Tuning an antibody Fv against a bacterial SpoVG family protein

The target, a SpoVG family protein: MDSMTLNIPISDVKVRLVNNGTDALVAWASCVVSGAIKLDNIAIRRGQDGSLFLTYPNKRIEPTGRTHSYFHPISSEAAEAVQNAILTQLAALARAAQAQEDRVS

The starting antibody Fv: VH: QVQLKQSGAELVRPGASVKLSCKASGYTFTKHYMNWLKKRPGQGLEWIARIDPEDGETYYNENFKDKATLTAEKSSSNVYMQLSSLTSEDSAVYFCARGLSKDGFLPLISALVWGTGTTVTVSS VL: DIVMTQSQKFMSTSGGDRVSITCKTSQNVGYLVAWFQQKPGQSPKLLIYSASLRDTGVSDRFTGSGSGTEFIFTISYAQSEDLADYFCHQSYALPYTFGAGTKLELK

Folding the sequences together gives this model.
Amino acid sequence: MDSMTLNIPISDVKVRLVNNGTDALVAWASCVVSGAIKLDNIAIRRGQDGSLFLTYPNKRIEPTGRTHSYFHPISSEAAEAVQNAILTQLAALARAAQAQEDRVS
Amino acid sequence: QVQLKQSGAELVRPGASVKLSCKASGYTFTKHYMNWLKKRPGQGLEWIARIDPEDGETYYNENFKDKATLTAEKSSSNVYMQLSSLTSEDSAVYFCARGLSKDGFLPLISALVWGTGTTVTVSS
Amino acid sequence: DIVMTQSQKFMSTSGGDRVSITCKTSQNVGYLVAWFQQKPGQSPKLLIYSASLRDTGVSDRFTGSGSGTEFIFTISYAQSEDLADYFCHQSYALPYTFGAGTKLELK
């Protein structure tokens, strides 16, 4: 078997838009990894160029001000799986919202 | 319903200028950027620029900053693109296009609704 | 600028076959890739956004996949109404860029 090819199923994706949040914070997300582990409090953020990215829950380490994630993907495959699932759900919600606005007009 | 109606075909001489229009209807004009794009036969689309109709703020592709000028007229829901110093390389079909609202998730869908297109032909 | 490369300029179909078009990007664009269809004399039509989501009203014969730097657009059971130009688009960074397109033709 190819032991380096891991299936990382992401399920139960939930996205909650932030009403009147900062320009950088768009939404909160959660998902379930491999049907077994819930990842919660993942932030969806917008950069100054308008790009969207995820940040994982973290704490600030004093006195340096550095941050440590409580959890985060440790491979590119895992990072892409989580990001793809969450931002795909956001995209579907955004498209549906736009369709509703366009129908009302 | 959402529509983007573009002005009719243009036949122009090299060195001249032309002003193309895109009339938006069926949505809140100021909530969305308006994009302009160029399509030449056998080539891919090129994104020219976008304009925020609320305040007139623009962002240009560097390759078009000396070629194209975008303006918007809120009272008529029109966006205009002026092309200057025309050459045969400017012969193309030009489209306006609107994506999702500028306040949220713009990168997800940048061009959802497309205008009807305006053919510009530059000939001597 | 992010270069979007579609290596096949033309593809042929006999009808009923599976057609796949690849788009490679010069840098990671996440999943912020869309696929458009354009028929002669018409405006582009959005088929796929966010790499894999079909727009409303788009046949389930059209699928998209990929992330990062390589994306694939697939037509299952190609039909005569699918003869068109197909091109990828990234909205990850300005300036937005497009692939040069792939023309699907009858064999």
């Amino acid at each position: 078997m190819d032991s380096m090819t891991l299936n990382i199923p992401i399920s139960d994706v939930k996205v909650r838009l932030v009403n009147n949040g900062t320009d950088a914070l768009v939404a909160w997300a959660s998902c379930v990894v491999s049907g077994a582990i819930k990842l919660d409090n993942i932030a969806i953020r917008r950069g100054q160029d308008g790009s969207l990215f995820l940040t994982y829950p973290n704490k600030r380490i004093e006195p340096t001000g550095r941050t440590h994630s409580y959890f985060h993907p440790i491979s590119s495959e895992a990072a892409e799986a989580v990001q793809n699932a969450i931002l795909t759900q956001l995209a579907a919600l955004a498209r549906a919202a736009q369709a509703q606005e366009d129908r009302v007009s | 319903q959402v529509q983007l109606k573009q002005s009719g075909a243009e036949l122009v001489r090299p060195g001249a200028s032309v002003k193309l229009s895109c009339k938006a209807s069926g949505y809140t004009f100021t909530k969305h950027y308006m994009n302009w794009l160029k399509k030449r036969p056998g080539q891919g689309l090129e994104w020219i620029a976008r304009i925020d109709p609320e305040d007139g703020e623009t962002y240009y592709n560097e390759n078009f900053k000396d070629k194209a000028t975008l303006t918007a007229e809120k009272s008529s829901s029109n966006v205009y693109m002026q092309l200057s110093s025309l050459t045969s390389e400017d012969s193309a079909v030009y489209f306006c296009a609107r994506g999702l609202s500028k306040d949220g998730f713009l990168p997800l869908i940048s061009a959802l609704v497309w205008g009807t297109g305006t053919t510009v032909t530059v000939s001597s | 600028d992010i270069v979007m490369t579609q290596s096949q300029k033309f593809m042929s179909t006999s009808g009923g076959d599976r057609v796949s078009i690849t788009c490679k990007t010069s840098q990671n664009v996440g999943y912020l890739v869309a696929w458009f269809q354009q028929k002669p004399g018409q405006s582009p039509k959005l088929l796929i956004y966010s790499a894999s989501l079909r727009d409303t009203g788009v046949s389930d014969r059209f699928t998209g996949s990929g992330s990062g730097t390589e994306f694939i657009f697939t037509i299952s059971y190609a039909q005569s109404e699918d003869l068109a130009d197909y091109f990828c688009h990234q909205s990850y960074a300005l300036p937005y860029t497009f692939g040069a397109g792939t023309k699907l033709e009858l064999k």

Binder residues carry H: or L: for the heavy or light chain, numbered sequentially along each, and target residues have no prefix. Every structure and change in binding here is computed, not measured.

The site runs along a helical stretch from E80 to D102 and takes in nearby strand residues, including L17, V26, R46 and L52. At the start, CDR-H3 covers a hydrophobic patch between helix and strands, while the light chain lies along the helix. Each round mutates the best design so far, the parent.

Round 1 swaps H:G26->M into the parent, with no real change in predicted binding. This CDR-H1 residue hydrogen-bonds to S105 through its backbone, which methionine does just as well as glycine. The parent stays.

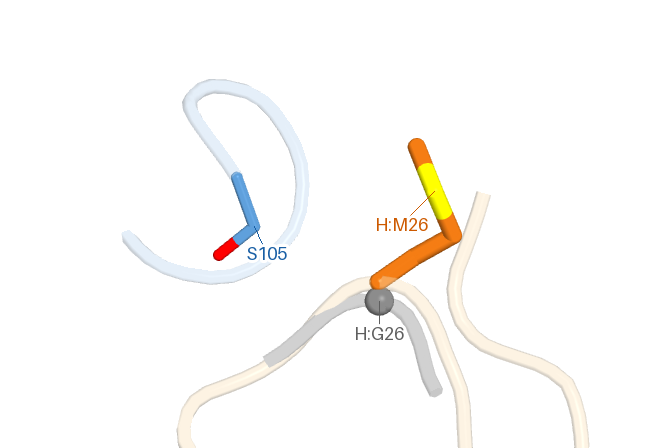
H:G26->M beside S105, with the old side chain in gray, the new one in orange and the target in blue. Here and below, any dashes link polar atoms that lie close in one sampled model; a bond that most other predictions lack is treated as absent in the text.

When round 2 introduces L:Y49->T and L:Y92->V, predicted binding is greatly weakened. Framework residue L:Y49 lies against A91 and R95, while L:Y92 in CDR-L3 has no consistent contact. The variant cannot be placed reliably on the target. Losing the broad ring at L:49 is the likelier cause, though the two mutations are not separated.

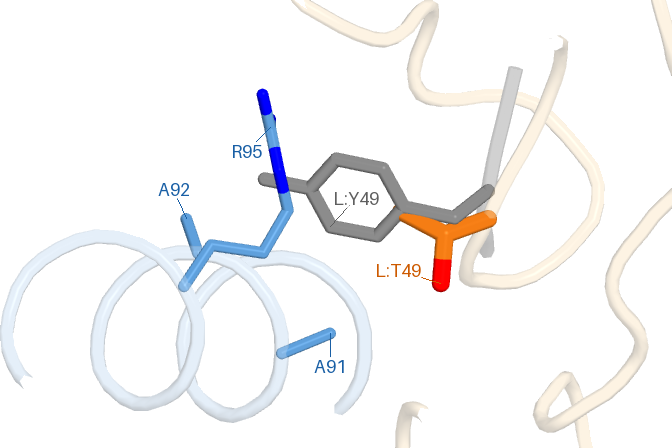
L:Y49->T with A91, A92 and R95.

Given H:F105->L in round 3, predicted binding stays level. The CDR-H3 phenylalanine reaches L17, V26, L90 and A94, whereas leucine keeps only L90. The patch seems to accept a smaller hydrophobic group, but the parent keeps its ring.

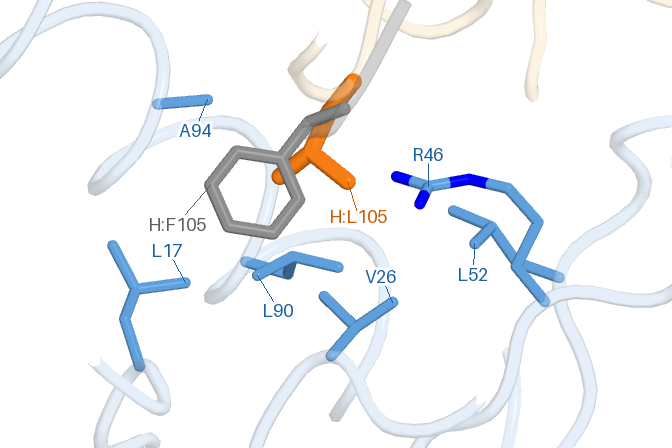
H:F105->L among L17, V26, R46, L52, L90 and A94.

Round 4 swaps in H:P107->Y and H:L112->Q, both in CDR-H3, and severely impairs modelled binding. The proline grazes G50 and the leucine rests against R95, but no trustworthy complex emerges for the variant. Removing proline may loosen the loop, and glutamine may be a poorer partner for arginine's hydrocarbon stem.

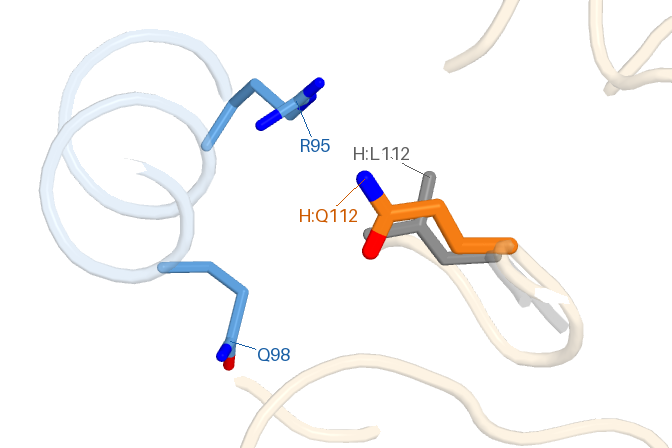
H:L112->Q with R95 and Q98.

When round 5 introduces L:G30->K and L:Y31->F in CDR-L1, predicted binding improves. Lysine brushes Q83 where glycine had no stable contact, and phenylalanine keeps tyrosine's contact with L87 while adding T88. In CDR-H3, H:L106 picks up L52 as H:L108 lets go of L52 and L90. A closer fit to the helix may explain the gain, and both mutations enter the parent.

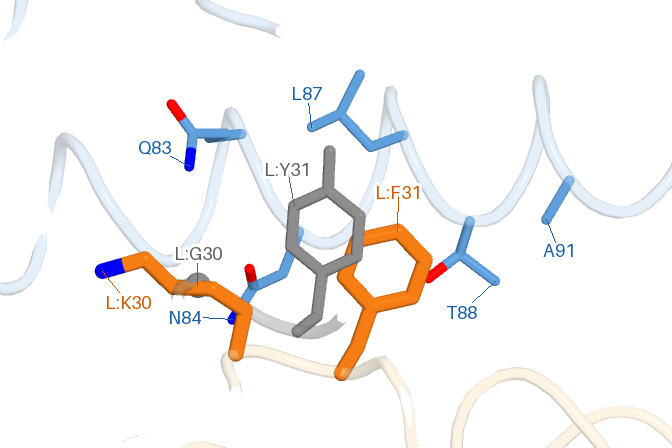
L:G30->K and L:Y31->F near Q83, N84, L87, T88 and A91.

Given H:F105->Y and L:D55->S in round 6, predicted binding drops steeply. In the parent, H:F105 sits on L17, V26 and L90 with a backbone hydrogen bond to R46, and L:D55 in CDR-L2 forms a salt bridge with R95. The variant has no dependable pose. It adds a hydroxyl at a greasy patch and removes a charge pair, and either could hurt.

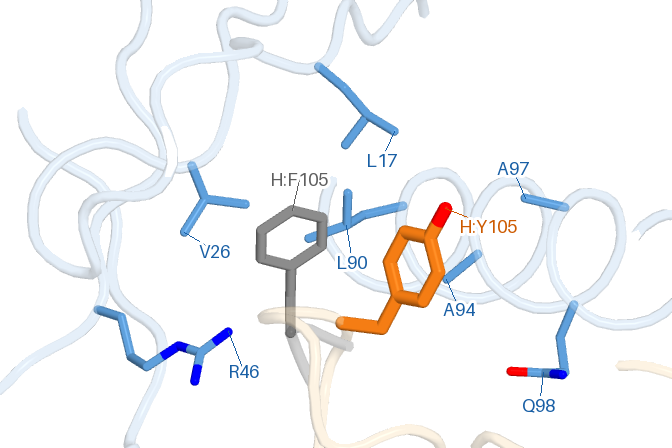
H:F105->Y with L17, V26, R46, L90, A94, A97 and Q98.

Round 7 swaps in H:L106->Y and L:Y92->H, which boosts predicted binding. H:106 gives up its contacts with L52 and L90, and L:92 has no lasting contact before or after. H:L108 regains L52 and L90, while H:S101 loses a backbone hydrogen bond to Q98. The loop may settle more favorably, but the contacts do not clearly explain the gain. Both mutations carry forward.

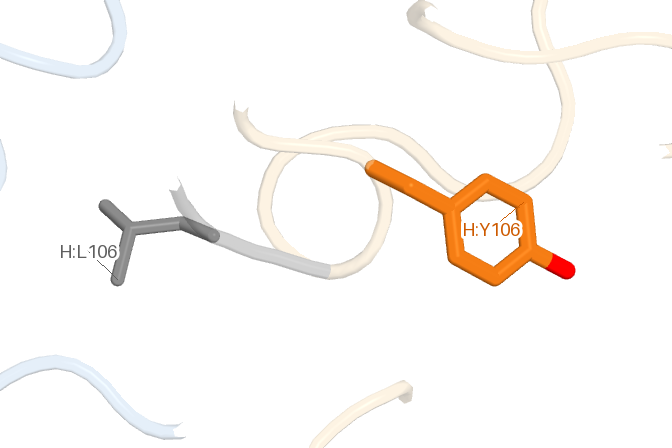
H:L106->Y, with the old binder laid onto the new pose and no target residue close enough to draw.

When round 8 introduces H:F105->S and L:Y49->W, modelled binding becomes far weaker. The parent's H:F105 now touches L17, V26, L52, L90 and A94, and L:Y49 still covers A91 and R95. The variant finds no convincing pose. Serine is probably too small and polar for the patch, and tryptophan may crowd the helix.

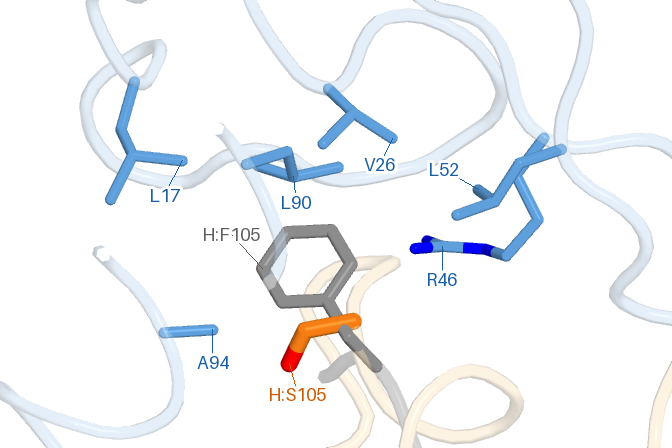
H:F105->S among L17, V26, R46, L52, L90 and A94.

Given H:I109->Q and L:K30->Q in round 9, predicted binding falls sharply. H:109 in CDR-H3 loses its contact with R95, and L:L53 slips off A91. L:Q30 still skims Q83 and now N84 too. That makes lost hydrophobic cover on R95 the more plausible cause, although lysine's charge is also gone.

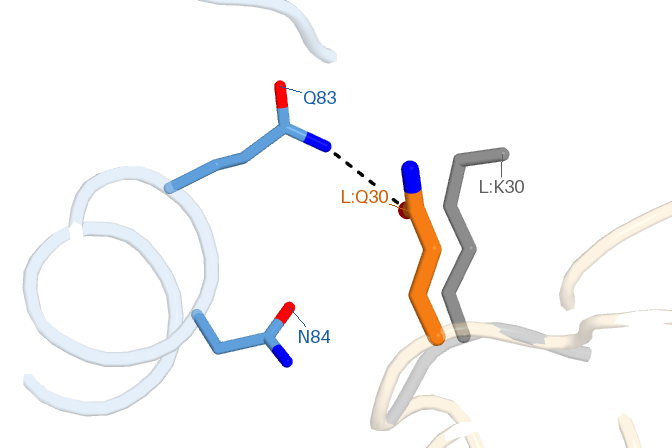
L:K30->Q beside Q83 and N84.

Round 10 swaps in H:F105->Y and L:D55->Q, badly impairing predicted binding. The parent's ring on the hydrophobic patch and its salt bridge to R95 are both altered, and the variant's placement is uncertain. Glutamine can hydrogen-bond, but it cannot supply aspartate's negative charge.

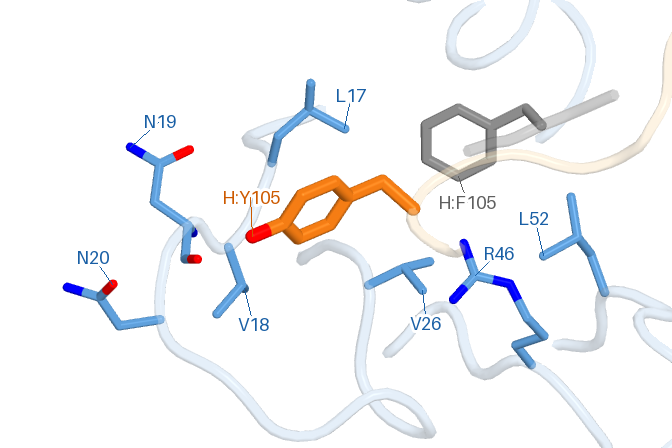
H:F105->Y, with the variant laid onto the earlier design's pose near L17, V18, N19, N20, V26, R46 and L52.

When round 11 introduces H:R98->Q and H:L112->F, predicted binding is much reduced. H:R98, at the base of CDR-H3, pairs with D102, and H:L112 leans on R95. No reliable pose is found afterwards. Glutamine cannot keep the salt bridge, and the bulkier ring may also fit poorly.

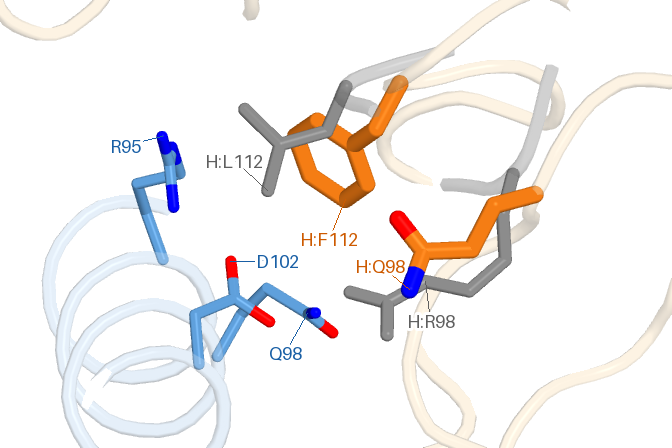
H:R98->Q and H:L112->F with R95, Q98 and D102.

Given L:F31->I and L:Y49->K in round 12, modelled binding plunges. The two rings had covered L87, A91 and R95, and without them the Fv has no well-defined position. Lysine would put a positive charge beside R95, a plausible penalty, though isoleucine's part is unknown.

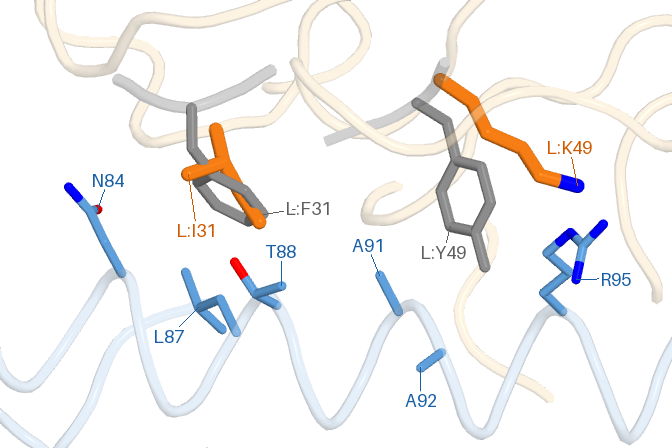
L:F31->I and L:Y49->K along N84, L87, T88, A91, A92 and R95.

Round 13 swaps in L:S91->N, which impairs predicted binding. Neither side chain at this CDR-L3 position holds a contact with the target, and the only change is a new contact between H:H32 and Q98. The contacts do not explain the loss, and the parent stands.

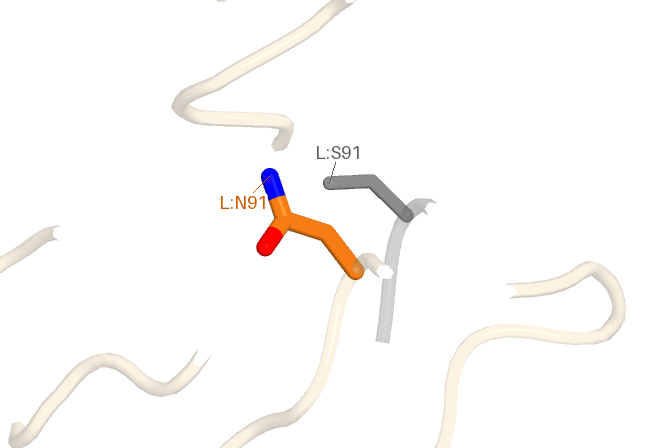
L:S91->N, with no target residue close enough to draw.

When round 14 introduces H:F105->Y and L:Y96->S, predicted binding is essentially unchanged. Tyrosine keeps V26, L90 and A94 but loses L17 and L52, while L:96 in CDR-L3 stays out of steady contact. The backbone bond from H:G104 to R46 goes, as does L:L53's contact with A91. The parent is kept, but tyrosine's being tolerated here points to L:D55 as the costly loss in rounds 6 and 10.

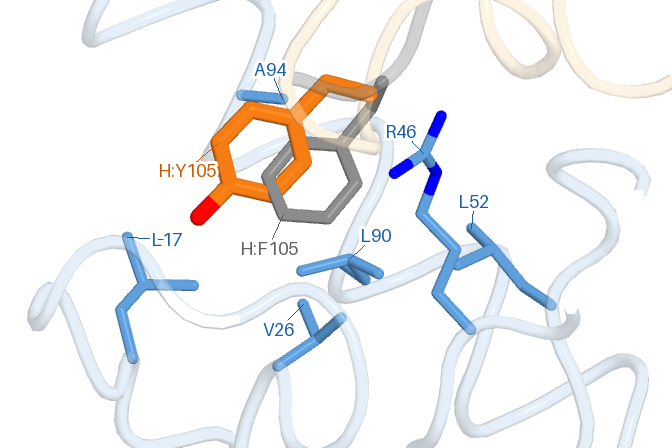
H:F105->Y among L17, V26, R46, L52, L90 and A94.

Given H:R98->L in round 15, predicted binding drops heavily. The salt bridge to D102 disappears, leucine makes no stable contact in its place, and L:L53 again leaves A91. This single mutation shows that the arginine matters in the model, probably through its charge, and it could account for round 11 too.

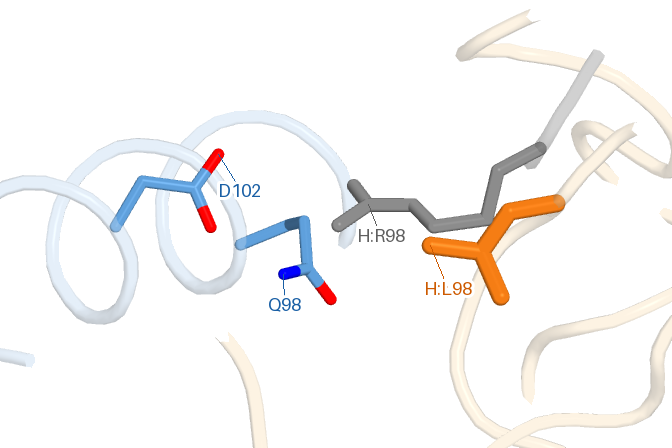
H:R98->L with Q98 and D102.

Round 16 swaps in L:F31->L and boosts predicted binding. The contact moves from L87 to N84, about one helical turn away. A smaller, more flexible side chain may sit more comfortably here, though the shift alone does not establish why. The mutation is kept.

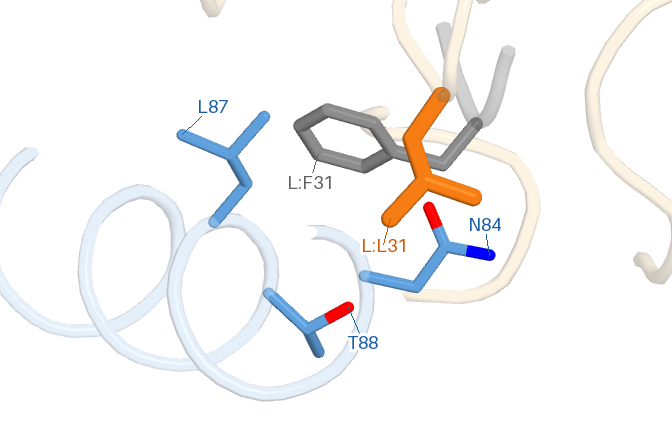
L:F31->L with N84, L87 and T88.

This is the best design overall. It differs from the start by H:L106->Y, L:G30->K, L:Y31->L and L:Y92->H, and it is predicted to bind far better, with moderate confidence in the modelled interface.

Its sequence: VH: QVQLKQSGAELVRPGASVKLSCKASGYTFTKHYMNWLKKRPGQGLEWIARIDPEDGETYYNENFKDKATLTAEKSSSNVYMQLSSLTSEDSAVYFCARGLSKDGFYPLISALVWGTGTTVTVSS VL: DIVMTQSQKFMSTSGGDRVSITCKTSQNVKLLVAWFQQKPGQSPKLLIYSASLRDTGVSDRFTGSGSGTEFIFTISYAQSEDLADYFCHQSHALPYTFGAGTKLELK

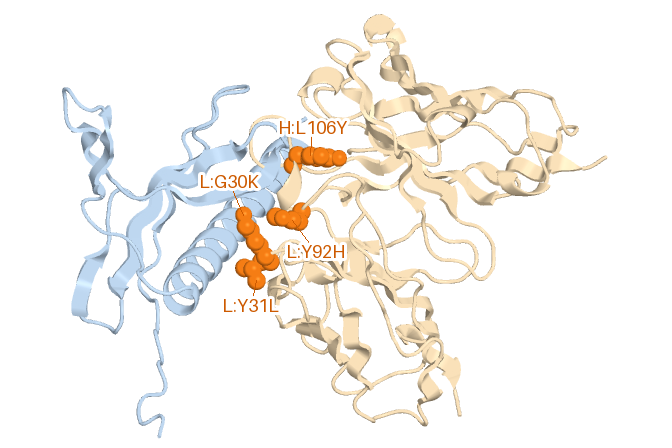
The final complex, with the target in pale blue, the binder in pale orange and the side chains that differ from the start as orange spheres.

So what does this target want? The predictions favor complementary charges along the helix: arginine at H:98 facing D102 and, on less direct evidence, aspartate at L:55 facing R95. H:K31 also pairs with E101, though it goes untested. Around A91 and R95, they favor keeping the packing of L:Y49, H:I109 and H:L112, with the caveat that each is only mutated alongside another residue.

On the patch around L90, H:L108 stays hydrophobic and H:105 appears to need a sizeable, mostly nonpolar side chain, with phenylalanine, leucine and, in one pairing, tyrosine performing alike. Near Q83 and N84, leucine is preferred to phenylalanine at L:31, with lysine alongside at L:30. The predictions argue against neutralizing the salt bridges to D102 and R95, making the packing residues polar, or assuming that a position without target contacts, such as L:91, is free to change.